The target is Unc-45 myosin chaperone A from Rodentia, possibly a single domain of it.

Target sequence: MTASSAEQLRKEGNELFKCGDYEGALTAYTQALDLGATPQDRAVLHRNRAACHLKLEEYEKAETEASKAVLTLETGVPSPTSV

Starting antibody Fv, numbered sequentially along each chain: VH: QVQLQESGPGLVAPSQSLSITCTVSGFSLRKSNINWVRQPPGKGLEWLGMIYADGETAYNSALKSRLSISKDNSKSQVFLKMNSLHTDDTARYYCARDGESDGVYWGQGTTVTVSS VL: DIVLTQSPASLSASVGETVTITCRASGNVELELAWYQQKQGKSPQLLVYYAMILDDGVPSRFSGSGSGTQYSLKINSLQPDDFGSYYCQHLSDPYTFGGGTKLEIK

Modelled complex:
């Protein structure tokens, strides 16, 4: 059920993003990231978090999240939860 | 459940006009933007135009002189009219709702053949 | 007017391969770019919006990236269900589509 829970949270994040609630979307994607099962699943969530930061005009944080997406795919190491 | 369904004439002669109706359900047409897109056989997607929730329209500049889009919110219908048809207007015609909180939705499309 | 140029126009690949499709815009589209998949005889289906967000239910082996005028769709570990046509679209006025990329099984 963990993968189903992560997918539900990603879906909630997508809905919040579409409504313009980028901070709410960021929270949902972060919760999904804690449950992400595979490096590809986690990379998706890091890219989604980067998109939220771009909408919030937080460009350095967006770059950090994009880098985490790449790192997760290269190493398979679970990415750290951001502050 | 969100649905869009196109209904059109199937076969039309050159120089005549095309009329297609998009009937929607599962969402409020009054609050939605609807696009019209066509796809000639074996070719790519071409945006034709759209009608906004408030009734304003926008058109592909290359086709603007031949297109008209309107709607009837009470009937949940959007209308596409294209005048002065050519055989090049043979295509599958789609209506599509813009992305909202529940995503972008396309109709099944309706095929229009322009031939003598 | 924004022109979107997709490359390649067609591509043959095997199940299990990784492919990348590109979309170049004639001007900065500011991440307002979507990717669609269209299977033979079906309506287009949204895959990616805002250049990088996967729509609901889209598998994580799909990824969108890019900024400014250069965007990409990458498909890892191709599945039989992935073969079809792919289109990029600019999501604000003027709305426009790329010319498409046909992905065929080798």
């Amino acid at each position: 059920m963990t993968a189903s829970s992560a997918e539900q949270l990603r879906k909630e994040g997508n809905e919040l993003f579409k409504c313009g609630d980028y901070e709410g979307a960021l929270t949902a994607y972060t919760q999904a990231l804690d449950l992400g099962a595979t490096p590809q699943d986690r990379a998706v969530l890091h890219r989604n978090r980067a998109a939220c930061h771009l909408k919030l005009e937080e460009y350095e944080k967006a770059e950090t999240e994009a880098s985490k997406a790449v790192l997760t795919l290269e190493t398979g190491v679970p990415s750290p939860t951001s502050v | 459940q969100v649905q869009l369904q196109e209904s059109g004439p199937g076969l039309v002669a050159p120089s005549q006009s095309l009329s297609i109706t998009c009937t929607v359900s599962g969402f409020s047409l009054r609050k939605s933007n609807i696009n019209w897109v066509r796809q000639p056989p074996g070719k790519g997607l071409e945006w034709l135009g759209m009608i906004y929730a408030d009734g304003e329209t926008a058109y592909n500049s290359a086709l603007k002189s031949r297109l008209s889009i309107s709607k009837d919110n009470s009937k949940s219908q959007v209308f596409l009219k294209m005048n002065s048809l050519h055989t090049d207007d043979t295509a599958r015609y789609y209506c599509a709702r813009d992305g909202e909180s529940d995503g972008v939705y396309w109709g099944q499309g309706t095929t229009v053949t322009v031939s003598s | 007017d924004i022109v979107l140029t997709q490359s390649p126009a067609s591509l043959s690949a095997s199940v299990g391969e990784t492919v990348t499709i590109t979309c170049r815009a004639s001007g900065n589209v500011e991440l307002e770019l979507a990717w669609y998949q269209q299977k033979q005889g079906k309506s287009p289906q949204l895959l990616v919006y805002y250049a990088m967000i996967l729509d609901d239910g889209v598998p994580s082996r799909f990824s969108g990236s890019g900024s400014g005028t250069q965007y990409s769709l990458k498909i890892n570990s191709l599945q039989p269900d992935d073969f079809g046509s792919y289109y990029c679209q600019h999501l604000s006025d003027p709305y426009t589509f790329g010319g498409g990329t046909k992905l065929e099984i080798k």

Nothing here was measured in a lab: structures and binding effects alike are computational predictions.

## Variant 1

VH S101P changes a residue that grazes target Lys18. VL L54M and D56Y replace a leucine that rests on target Val44, its backbone hydrogen-bonding to target Arg10 and Asn14, and an aspartate that touches target Lys11 and hydrogen-bonds to Asn14.

These mutations sharply weaken predicted affinity, so the starting design remains the incumbent. No reliable pose emerges. Losing the aspartate's hydrogen bond may contribute.

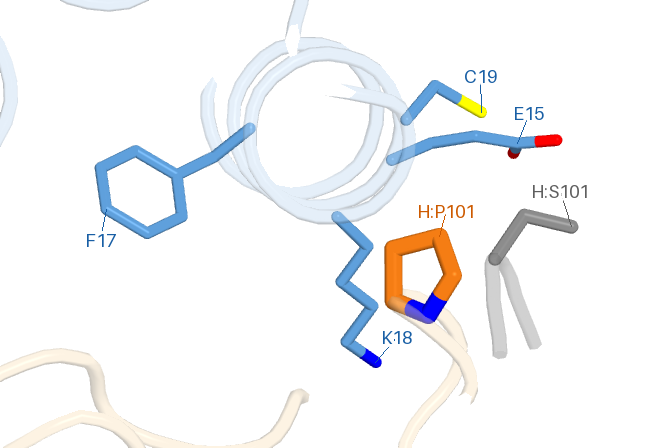
VH S101P, overlaid on the incumbent's pose near target Phe17 and Lys18, with the old side chain gray, the new one orange and target residues blue. Dashes in these pictures mark polar contacts in a single prediction; the text goes by what most predictions agree on, which may be fewer bonds.

## Variant 2

VH E100R alters a residue with no lasting target contact. VL E32I replaces the salt-bridge partner of target Lys55, and VL M52P a methionine lying against target Arg47 and Ala51.

The modelled hold on the target is far weaker, with no dependable pose. Isoleucine cannot pair with a lysine's charge, and proline could distort CDR-L2.

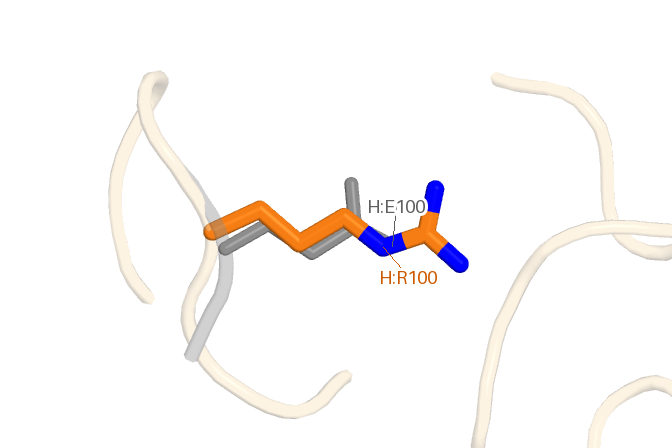
VH E100R on the incumbent's pose, with no target residue close enough to draw.

## Variant 3

VL L54I, D55E and D56Y rewrite the stretch that hydrogen-bonds to target Arg10 and Asn14. VL Asp55 also forms a salt bridge with target Lys18.

The result is a large predicted loss relative to the incumbent, and the pose is unresolved. Even conservative swaps alter branching and reach, though D56Y, shared with variant 1, could be responsible.

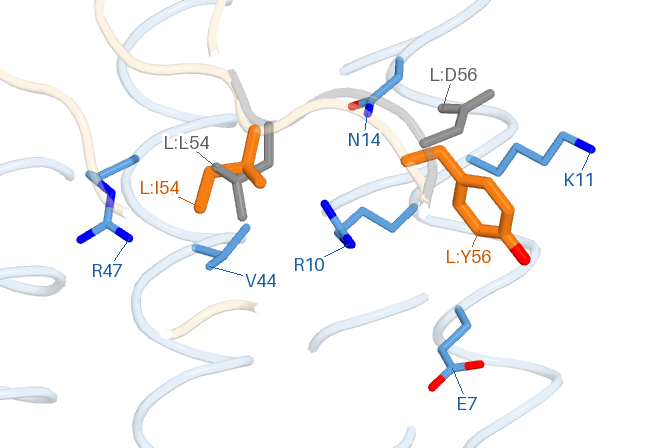
VL L54I and D56Y near target Arg10, Lys11, Asn14 and Val44.

## Variant 4

VH A58N lies away from the contacts. VL M52L changes the neighbor of target Arg47 and Ala51, and VL D55E lengthens the partner of target Lys18.

This binder is predicted to underperform the incumbent. VL Leu52 keeps only target Ala51, and VL Glu55 keeps its salt bridge. VL Leu31 gains contact with target Leu54, but the backbones of VL Glu55 and Val58 no longer bond to target Arg10, and VL Ser60 stops packing on target Asp41. Preserving charge and hydrophobicity apparently does not preserve fit.

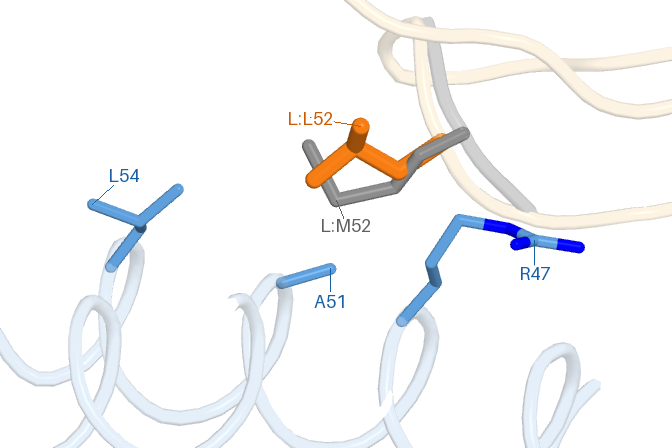
VL M52L beside target Arg47, Ala51 and Leu54.

## Variant 5

VL M52L and D55E recur at the contacts with target Arg47, Ala51, Arg10 and Lys18, now with VH N33R, at a position without steady contact.

Predicted affinity drops steeply, and no trustworthy pose remains. Since variant 4 retains one, the VH differences seem to matter. Added positive charge may suit this basic surface poorly.

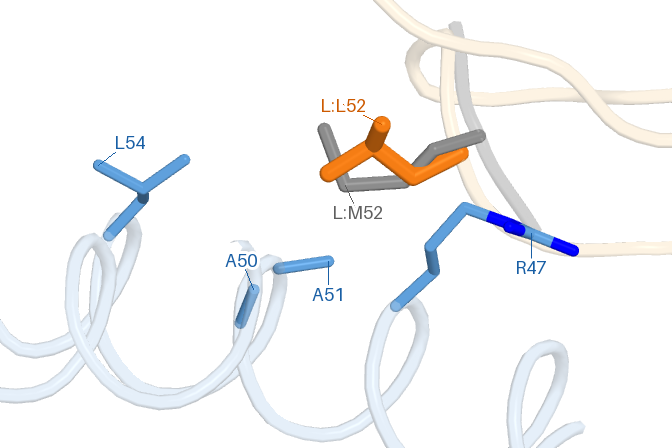
VL M52L near target Arg47, Ala50, Ala51 and Leu54.

## Variant 6

VL I53F enlarges a residue nestled against target Phe17, Asn48 and Ala51. Alongside come VH S101D, at the fringe of target Lys18, and VL D56Y, at the hydrogen bond to target Asn14.

The computed grip is much weaker, with no settled pose. A rigid ring may crowd the isoleucine's niche, but D56Y clouds the attribution.

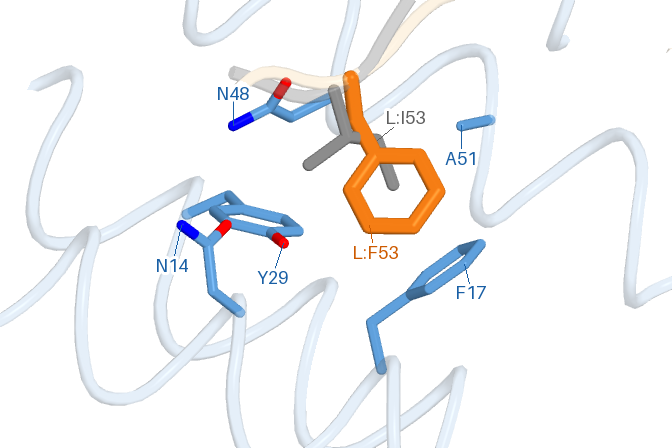
VL I53F on the incumbent's pose, among target Phe17, Tyr29, Asn48 and Ala51.

## Variant 7

VL Y49R replaces a ring lying against target Phe17 and Lys18. VL D56N neutralizes the partner of target Asn14, and VH G103E changes a glycine without steady contact.

Predicted binding falls far below the incumbent's, and the placement is uncertain. Arginine plausibly sacrifices aromatic packing while bringing like charge toward target Lys18.

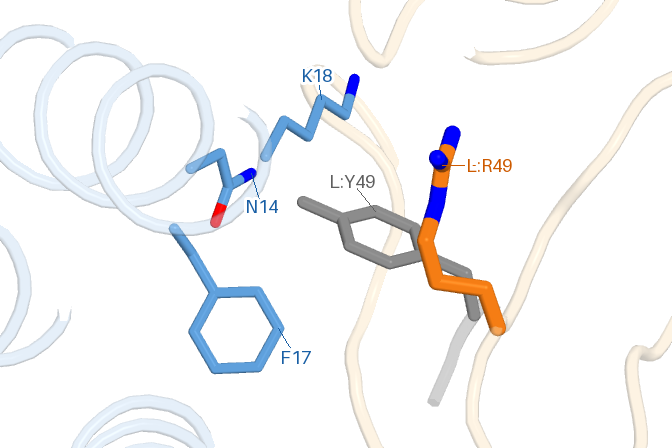
VL Y49R on the incumbent's pose, beside target Asn14, Phe17 and Lys18.

## Variant 8

VH E56D and D98T alter residues with no persistent target contact, while VH S101A changes the serine brushing target Lys18.

This binder outperforms the incumbent in predicted binding and takes its place, carrying all three mutations forward. VH Ala101 still only brushes the lysine and the other two make no steady contact, so the interface does not explain the gain.

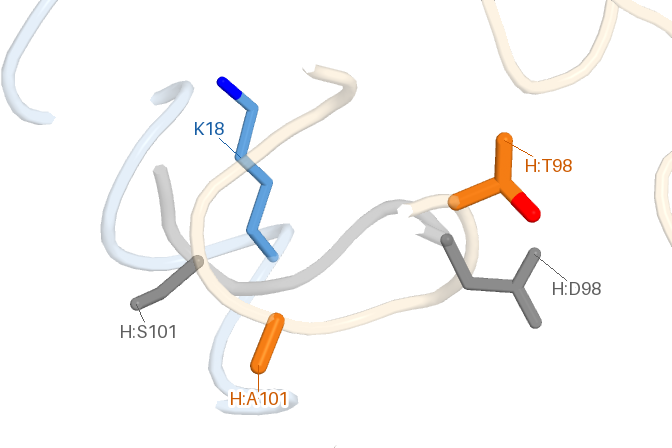
VH S101A and D98T near target Lys18, with the earlier binder laid onto the new pose.

## Variant 9

VH G99A changes a noncontacting glycine, and VH D102S removes a negative charge close to target Glu15. VL I53F again replaces the isoleucine against target Phe17, Asn48 and Ala51.

Together they greatly weaken predicted affinity, leaving no credible pose. Any relief of repulsion is insufficient. I53F has now lost with different companions, strengthening the suspicion of crowding.

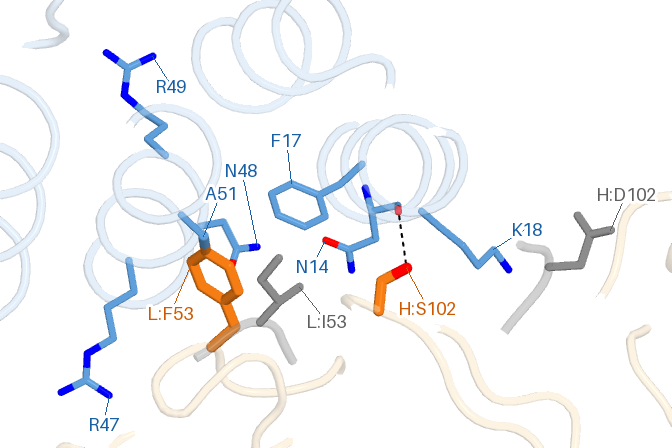
VL I53F and VH D102S, with target Phe17, Lys18, Asn48 and Ala51.

## Variant 10

VH Y52E changes a residue outside the interface. VH A101S restores serine and VH G103N adds an amide, both at positions that skim target Lys18.

The modelled hold is stronger, and this variant becomes the incumbent. VH Ser101 remains peripheral and VH Glu52 makes no steady contact, but VH Asn103 hydrogen-bonds to target Lys18. An amide oxygen suits lysine's ammonium group, making this a likely contributor, though it is not tested alone.

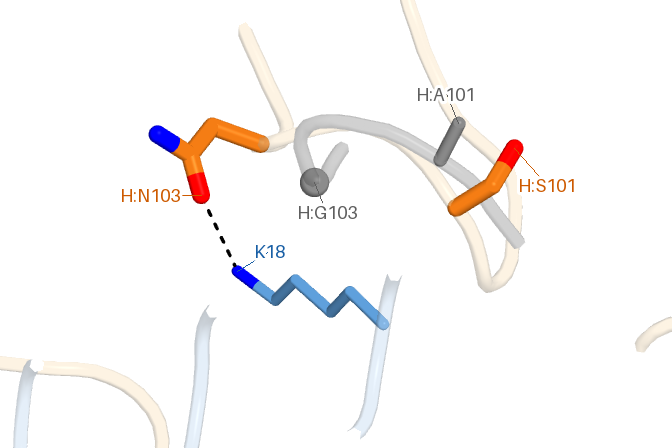
VH A101S and G103N beside target Lys18.

## Variant 11

VL E32M replaces the salt-bridge partner of target Lys55, and VL Y50L a ring touching target Phe17, Ala51 and Lys55. VL D56G removes the side chain bonded to target Asn14.

The outcome is a large predicted loss against the incumbent, without a reliable pose. Giving up two polar anchors and an aromatic surface at once is probably too costly.

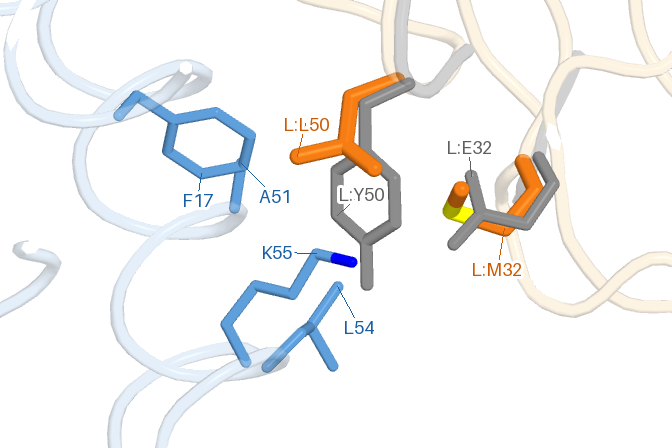
VL Y50L and E32M on the incumbent's pose, near target Phe17, Ala51 and Lys55.

## Variant 12

VL Y49K and Y50S replace both rings that meet target Phe17, while VL D56Y changes the contact with target Lys11 and Asn14.

This binder is predicted to trail the incumbent badly, and its pose is undetermined. Serine is probably too small to cover the patch, and lysine may repel target Lys18.

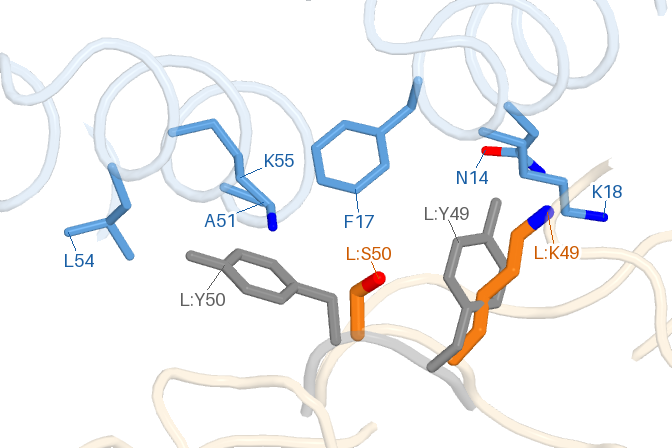
VL Y50S and Y49K on the incumbent's pose, near target Phe17, Lys18 and Lys55.

## Variant 13

VH S101E changes the serine grazing target Lys18. VL L31M replaces a leucine touching target Leu54, and VL Y49Q the ring against target Phe17 and Lys18.

Predicted affinity weakens. VL Met31 reaches target Ala51, Leu54 and Lys55, but VL Gln49 only skims Lys18, and VH Glu101 brushes the like-charged target Glu15. VL Tyr50 and Ile53 leave target Ala51, touching Lys18 and Asn14 instead. The core seems to shift, and a new bond from the VL Glu30 backbone to target Lys55 does not compensate.

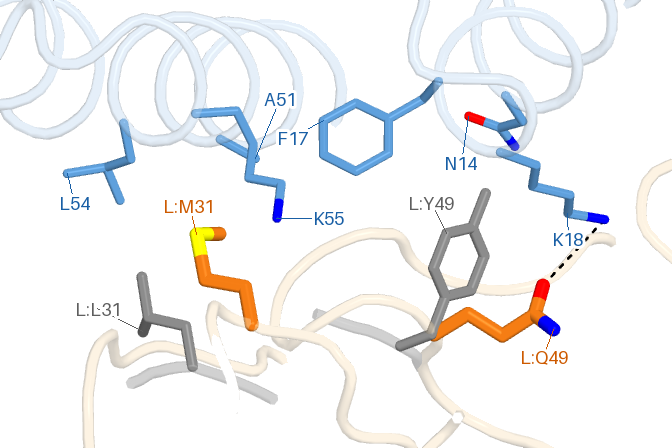
VL L31M and Y49Q, with target Phe17, Lys18, Ala51 and Leu54.

## Variant 14

VH S101K sits at the edge of target Lys18. VL I53L reshapes the contact with target Phe17, Asn48 and Ala51, and VL L54H replaces the leucine on target Val44.

The computed hold is far weaker, with no convincing pose. Charge repulsion, altered branching and a polar ring against valine are all possible causes.

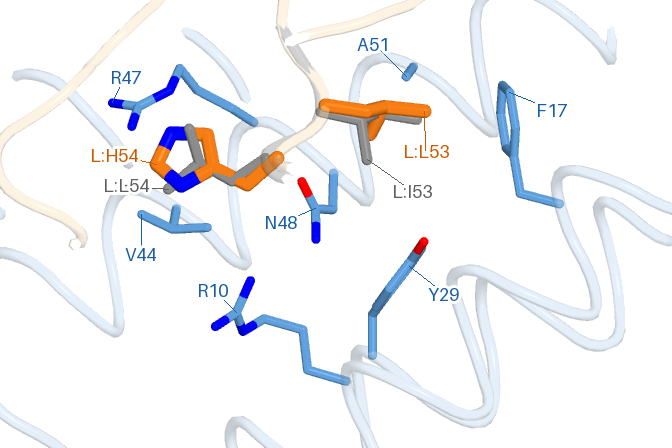
VL I53L and L54H near target Arg10, Phe17, Val44 and Asn48.

## Variant 15

VH N103S shortens the hydrogen-bond partner of target Lys18. VL Y49Q and I53M change two residues packed against target Phe17.

Predicted binding suffers a large loss relative to the incumbent. VH Ser103 makes no steady contact, and VL Gln49 just grazes target Lys18. VL Met53 keeps target Phe17 and Asn48 but trades Ala51 for Asn14, while the VL Asp55 backbone lets go of target Arg10. Several anchors appear to loosen together.

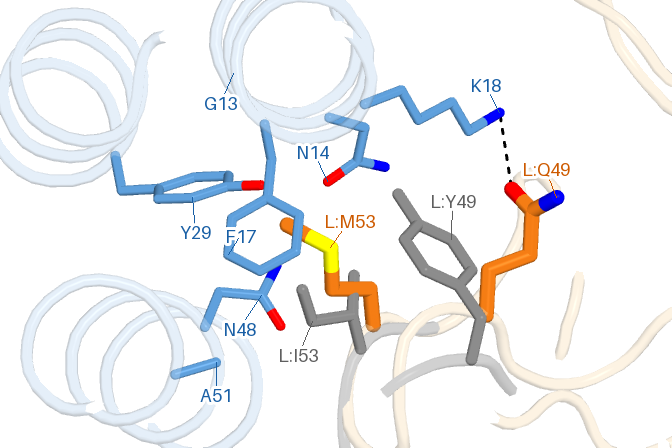
VL I53M and Y49Q among target Asn14, Phe17, Lys18 and Asn48.

## What the target wants

The best design is variant 10, which carries VH Y52E, E56D, D98T and G103N. It has a confidently modelled interface and far better predicted binding than the start.

Final sequence: VH: QVQLQESGPGLVAPSQSLSITCTVSGFSLRKSNINWVRQPPGKGLEWLGMIEADGDTAYNSALKSRLSISKDNSKSQVFLKMNSLHTDDTARYYCARTGESDNVYWGQGTTVTVSS VL: DIVLTQSPASLSASVGETVTITCRASGNVELELAWYQQKQGKSPQLLVYYAMILDDGVPSRFSGSGSGTQYSLKINSLQPDDFGSYYCQHLSDPYTFGGGTKLEIK

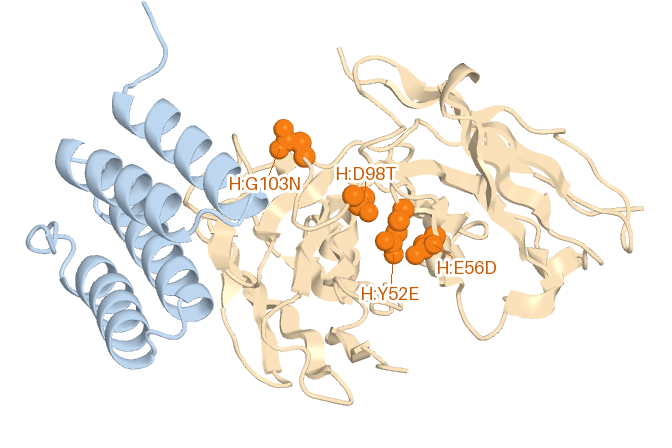
The final complex, with the target pale blue, the binder pale orange and side chains that differ from the start as orange spheres.

The predictions favor leaving VL intact, since CDR-L2 and its neighbors carry most of the interface with the target's helices. Target Phe17 and Ala51 suit the aromatic VL Tyr49 and Tyr50 and the compact, branched VL Ile53. Hydrophobic VL Leu31, Met52 and Leu54 extend the packing.

Around that core, the models favor acids at VL Glu32 and Asp55 for target Lys55 and Lys18, and hydrogen bonds from VL Asp56 and Ser60 to target Asn14 and Asp41. The backbone of VL Leu54 and Asp55 should stay within reach of target Arg10. In VH, they favor a small residue at 101 and asparagine at 103 to engage target Lys18.

They disfavor added positive charge, loss of the tyrosines, extra bulk at VL Ile53 and replacement of VL Asp56. Because mutations always come in groups, each single-position preference remains an inference.